Scientist: The target is a bacterial protein containing an archease domain. Its sequence is: MNRHRQIEHTADLGLEIWGDSRSELFAQAACALREVIVAEAPVNPRETQEIEVSGSDDAELLVAWLSELLFLFECRGFLPSECKLEFGENCLRAQVKGEPFDPQRHPLEREIKAITHHQVLVEEKDGQWHARVYVDI

The starting binder is a nanobody: QGQLVESGGGLVQPGGSLRLSCADAGDIGFKFLAAWYRQAPGKERELVARIKIAGYTKYADFVKGRFTISRDNAKSTLYLQMNSLKPEDTAMYYCARPDPDDPYELYWGQGTRVTVSA

Co-folded model of the target and the binder:
Amino acid sequence: MNRHRQIEHTADLGLEIWGDSRSELFAQAACALREVIVAEAPVNPRETQEIEVSGSDDAELLVAWLSELLFLFECRGFLPSECKLEFGENCLRAQVKGEPFDPQRHPLEREIKAITHHQVLVEEKDGQWHARVYVDI
Amino acid sequence: QGQLVESGGGLVQPGGSLRLSCADAGDIGFKFLAAWYRQAPGKERELVARIKIAGYTKYADFVKGRFTISRDNAKSTLYLQMNSLKPEDTAMYYCARPDPDDPYELYWGQGTRVTVSA
């Protein structure tokens, strides 16, 4: 008889995102990701990062997009403010303006360990875009 | 681009302690992702510990609570406190952080040697 067991520590955090275009959806997803990390702290467009990611469909592109933003946060402290996105065949190119994390201005809210593929959804109907993605916290 | 310089290595008996330091002469520092790696002769370089921007840490399984990674951002210095050292901890120890010009590449220090023997 087992006298103890492990309980999964973390619930996944779900993000739902809406947009009037594909580009707006992905820009709003970047904003949603930032808000998990630093809540509603203002982020100024002081520098630009060039991002390119690939994916076979919009769901894969969304996970790749958010994963790259998370990577830049962890490696350079980069927090996105504004995005200019262009989509090609199975790819996304972006110029993302933002600034480095500053602990006096950007109080940390939560660690994101990873962007997951769990139940990721991107759909469009009549020009209205909706996405759902889970992050591991 | 700065230069990372490790110090604090040396010869120590089993059960002893050492504190490794890594200074960033270029003042980029370790306020983001930073790590300690080690490489024993004839083996691959392996992660020992890493610390993320928010202060969250991860340790290799072999550490088993014996080492502590920390940093002092005002001094642009990364630390590894090593306690209860064992002969199998003998290796070159390196600090690392992402290259500011290419975050997919690690920027490495020169290494400091740790030798644990009776």

Where does it sit?

Colleague: Against the target's helix around Glu68 to Arg76 and nearby loop residues, including Phe101, Leu108 and Glu111. Numbering runs sequentially along each chain, with no antibody scheme. All structures and binding outcomes here are computed, not measured.

Scientist: What is your verdict on F32Y in CDR1: a help, a hindrance, or neither?

Colleague: A predicted help. Like phenylalanine, tyrosine rests against the target's Cys75, Arg76 and Gly77. Elsewhere, binder Lys52 gains a hydrogen bond to the backbone of target Ile112, so the benefit may be indirect. This mutant becomes the parent, the design that further edits build on.

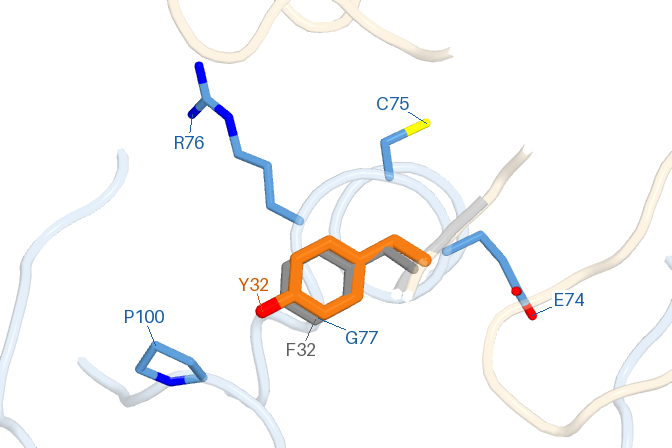
F32Y, with the old side chain gray, the new one orange, and target Glu74, Cys75, Arg76, Gly77 and Pro100 blue. These views use one predicted model apiece and draw its polar contacts as dashes; only those that persist from model to model count as bonds in the text.

Scientist: Does K52H, in CDR2, reduce affinity?

Colleague: Yes, predicted affinity falls sharply. Besides that backbone bond, the lysine forms salt bridges with target Glu74 and Glu111. The histidine mutant has no reliable placement. Being shorter and mostly uncharged, histidine probably cannot bridge the two acids.

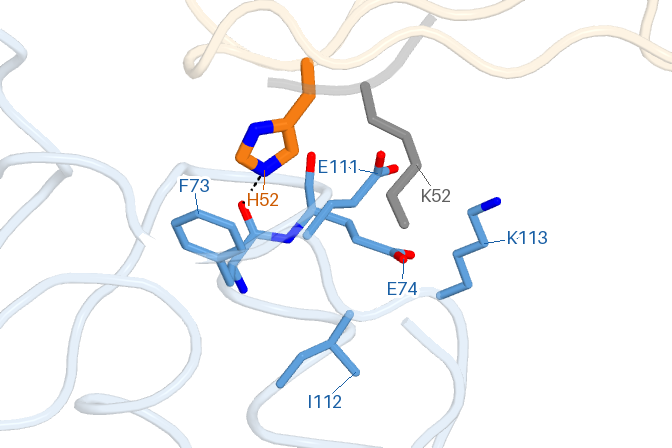
K52H near target Glu74, Glu111 and Ile112.

Scientist: Does the Y56F mutant gain or lose affinity against the parent?

Colleague: Neither; predicted affinity is about the same. This CDR2 ring still lies against target Glu111, but removing the hydroxyl removes a hydrogen bond to that residue's backbone. The bond seems to contribute little. The parent keeps tyrosine.

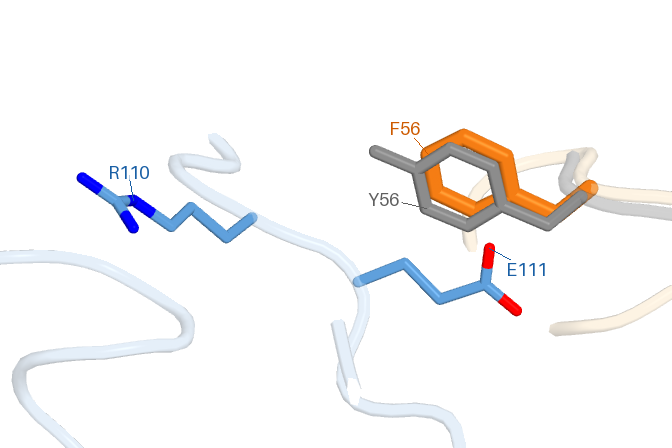
Y56F beside target Arg110 and Glu111.

Scientist: Is K52Y a help, a hindrance, or neither?

Colleague: A hindrance, as modelled. Tyrosine touches target Glu74 but loses both salt bridges and the bond to target Ile112. Binder Ala54 shifts from the target's Leu108 to its Glu111, and binder Tyr56 meets target Lys113. These contacts apparently cannot replace the charge.

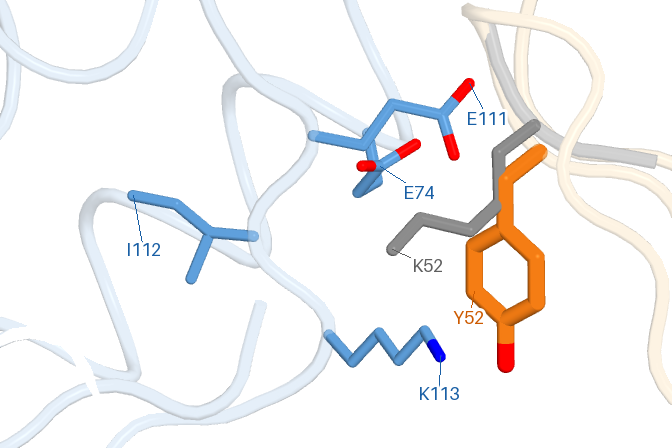
K52Y with target Glu74, Glu111, Ile112 and Lys113.

Scientist: Does Y104L, in CDR3, weaken binding?

Colleague: Yes, greatly, by the prediction. The parent's tyrosine hydrogen-bonds to target Glu68 and lies against both it and target Phe71. With leucine, no dependable binding arrangement emerges. It offers neither a flat ring nor a hydroxyl, and either loss could matter.

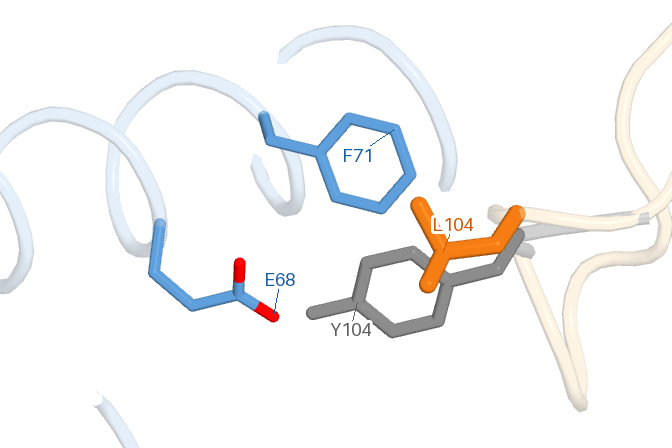
Y104L laid onto the parent's pose, beside target Glu68 and Phe71.

Scientist: Explain whether K52Q gains or loses affinity.

Colleague: It loses predicted affinity. Glutamine hydrogen-bonds to target Glu74 and keeps the bond to target Ile112, while neighbouring contacts shift much as with tyrosine. The salt bridges are gone, though. All three replacements suggest that this acidic spot favors a positive charge, so the parent keeps Lys52.

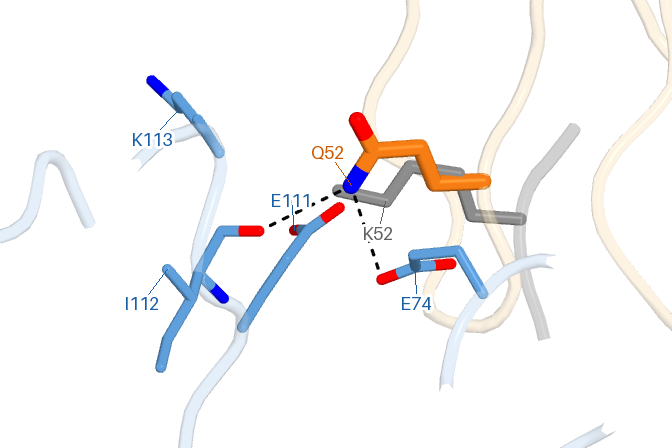
K52Q among target Glu74, Glu111, Ile112 and Lys113.

Scientist: Your verdict on Y104F?

Colleague: A large predicted hindrance. Phenylalanine keeps the ring that meets target Phe71, yet the complex cannot be placed with confidence. Only the hydroxyl is missing, which points to its bond with target Glu68. The same chemical change makes little difference at binder position 56, so a hydroxyl's value depends on its surroundings.

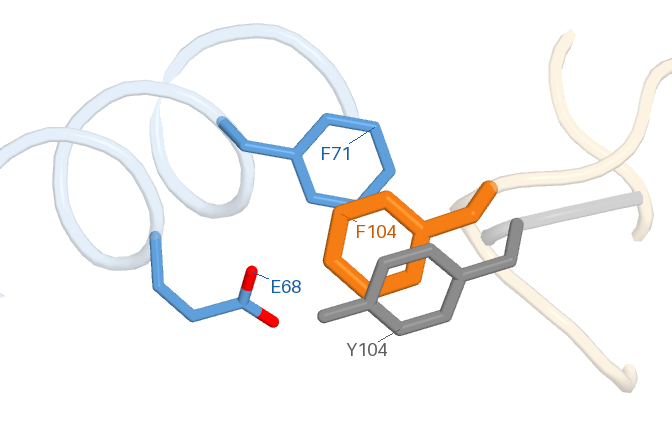
Y104F laid onto the parent's pose, with target Glu68 and Phe71.

Scientist: Does A54G, in CDR2, reduce affinity?

Colleague: No, it raises predicted affinity greatly. Alanine leans on target Leu108, whereas glycine only grazes it. Binder Ile53 now reaches that leucine, though it loses a backbone hydrogen bond to target Glu74, and binder Pro103 gains contact with target Cys75. Glycine's small size and backbone freedom may let the loop settle better. The parent is now F32Y+A54G.

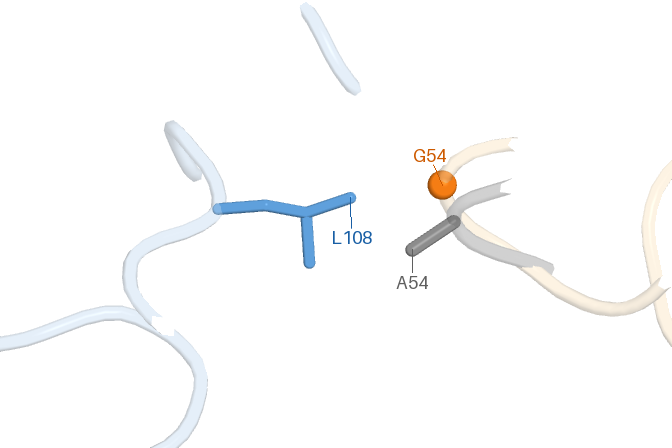
A54G next to target Leu108.

Scientist: Does P98R, in CDR3, gain or lose against that parent?

Colleague: It loses heavily in computed affinity. Proline sits against target Cys75, while the arginine mutant has no trustworthy pose. A long, charged side chain may fit poorly here, and the loop may miss proline's rigidity.

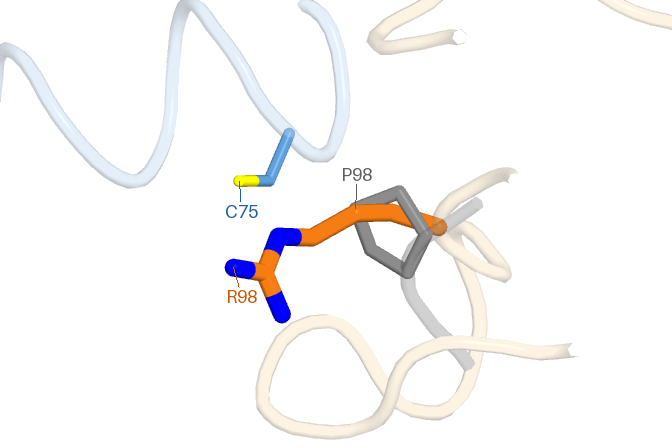
P98R beside target Cys75.

Scientist: Does P100Y, in the same binder loop, help or hinder?

Colleague: It is predicted to help. The parent's proline hardly reaches target Arg76, while tyrosine hydrogen-bonds to it through the binder's backbone. Binder Lys52 loses its bond to target Ile112, so that bond appears dispensable. The gain may reflect loop shape, since the new ring has no evident partner. This edit joins the parent.

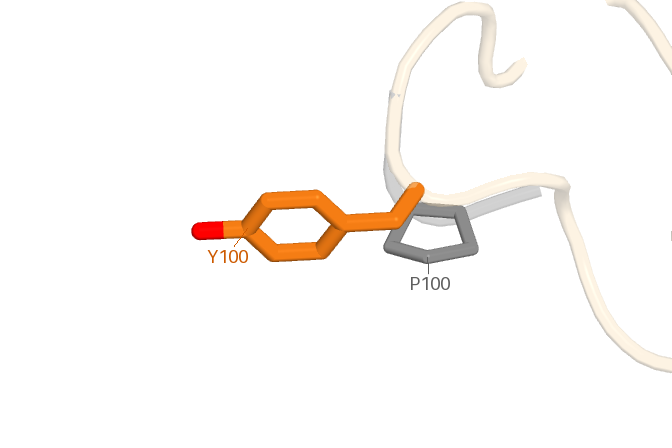
P100Y, with no target residue close enough to be drawn.

Scientist: On this parent, does Y56F reduce affinity?

Colleague: No, it leaves predicted affinity roughly as it is. Either ring contacts target Glu111, and phenylalanine also reaches target Leu108 without a clear benefit. Tyrosine stays.

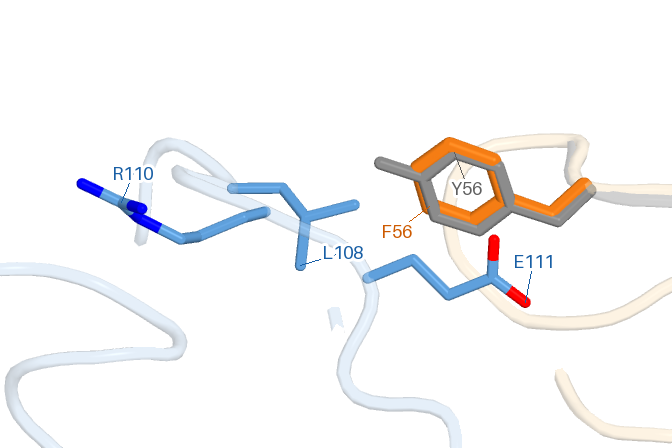
Y56F with target Leu108, Arg110 and Glu111.

Scientist: Explain whether L33A, in CDR1, gains or loses affinity.

Colleague: It is expected to lose affinity. Both residues make the same backbone-to-backbone hydrogen bond with target Glu74, so the contacts do not explain it. Leucine's bulk may support the binder's own structure.

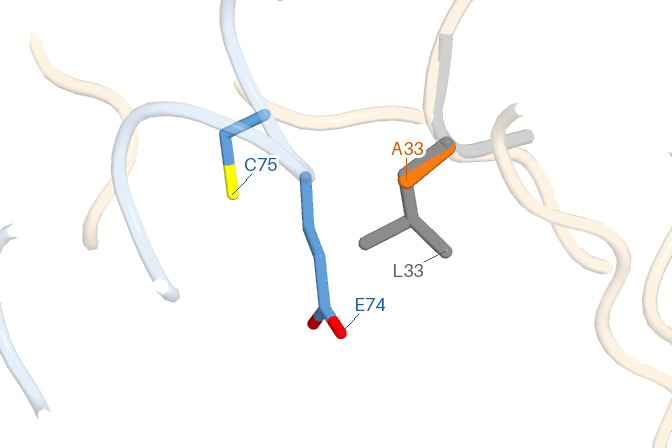
L33A near target Glu74 and Cys75.

Scientist: And I53K, in CDR2: help, hindrance, or neither?

Colleague: A severe hindrance in the prediction. Isoleucine nestles against target Phe73, Phe101 and Leu108, whereas the lysine mutant finds no convincing fit. Burying a charge in that hydrophobic patch is probably costly.

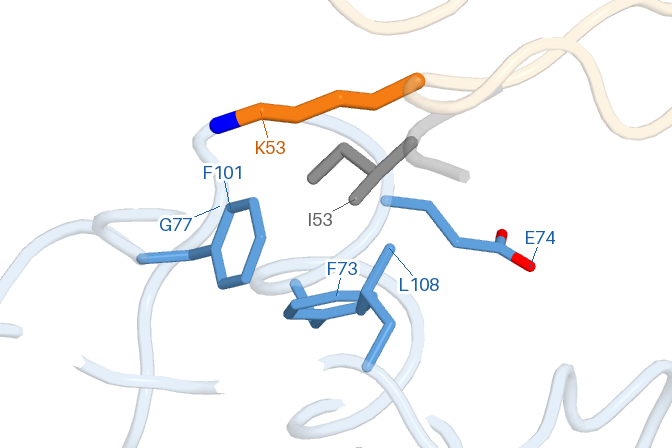
I53K with target residues including Phe73, Phe101 and Leu108.

Scientist: Does P98Q lower affinity?

Colleague: Yes, modelled affinity drops steeply. Glutamine still touches target Cys75, but the binder's Ile53, Tyr100 and Pro103 lose their links to the target's Leu108, Arg76 and Cys75, respectively. A new salt bridge from binder Arg50 to target Glu111 and the restored bond from binder Lys52 to target Ile112 do not compensate. Together with P98R, this suggests proline holds CDR3 in shape.

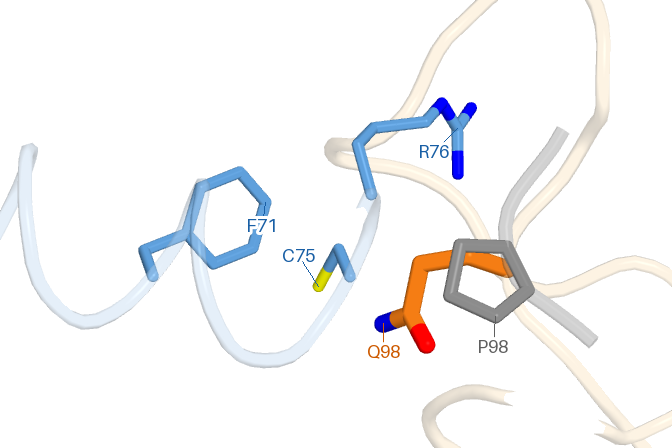
P98Q with target Phe71, Cys75 and Arg76.

Scientist: Does the L33N mutant gain or lose affinity?

Colleague: It loses a great deal of predicted affinity. Asparagine keeps the backbone bond to target Glu74 and adds contact with that residue. However, binder Lys52 no longer nestles against target Glu111, and binder Ile53 parts from target Leu108. As with alanine, removing leucine may unsettle the neighbouring loop, and a polar replacement may be harder to accommodate.

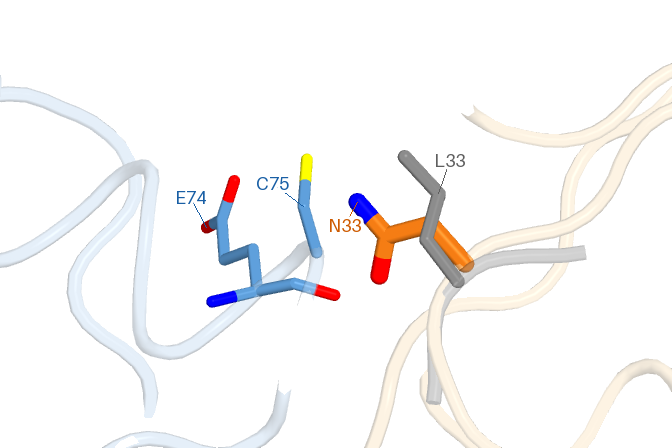
L33N beside target Glu74 and Cys75.

Scientist: Which design is best overall?

Colleague: F32Y+A54G+P100Y, which is predicted to bind far better than the start and has a confidently modelled interface. Its sequence is: QGQLVESGGGLVQPGGSLRLSCADAGDIGFKYLAAWYRQAPGKERELVARIKIGGYTKYADFVKGRFTISRDNAKSTLYLQMNSLKPEDTAMYYCARPDYDDPYELYWGQGTRVTVSA

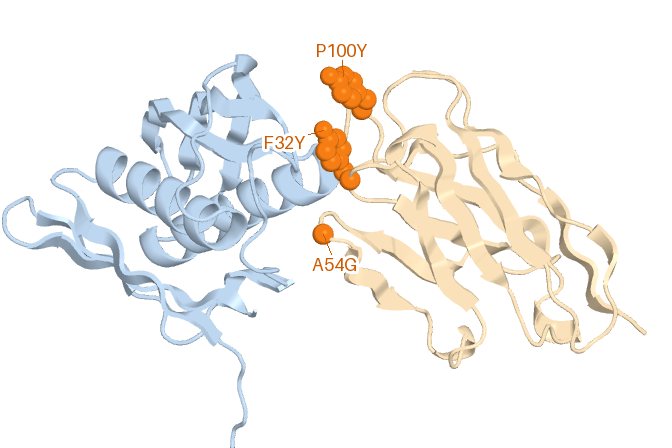
The whole final complex, with the target pale blue, the binder pale orange, and the side chains that differ from the start as orange spheres.

Scientist: What does this target want from a binder?

Colleague: The predictions favor a positive Lys52 between the target's Glu74 and Glu111, and a hydrophobic Ile53 against its Phe73, Phe101 and Leu108. They also favor binder Tyr104, with a hydroxyl for target Glu68 and a ring for target Phe71.

Around those anchors, they prefer the binder's Tyr32, Leu33, Gly54, Pro98 and Tyr100, probably for how these seat the loops. Either tyrosine or phenylalanine serves at binder position 56. They argue against removing the binder's charge at 52, adding one at 53, dropping the hydroxyl at 104, shrinking Leu33 or making it polar, and trading Pro98 for a long, flexible side chain.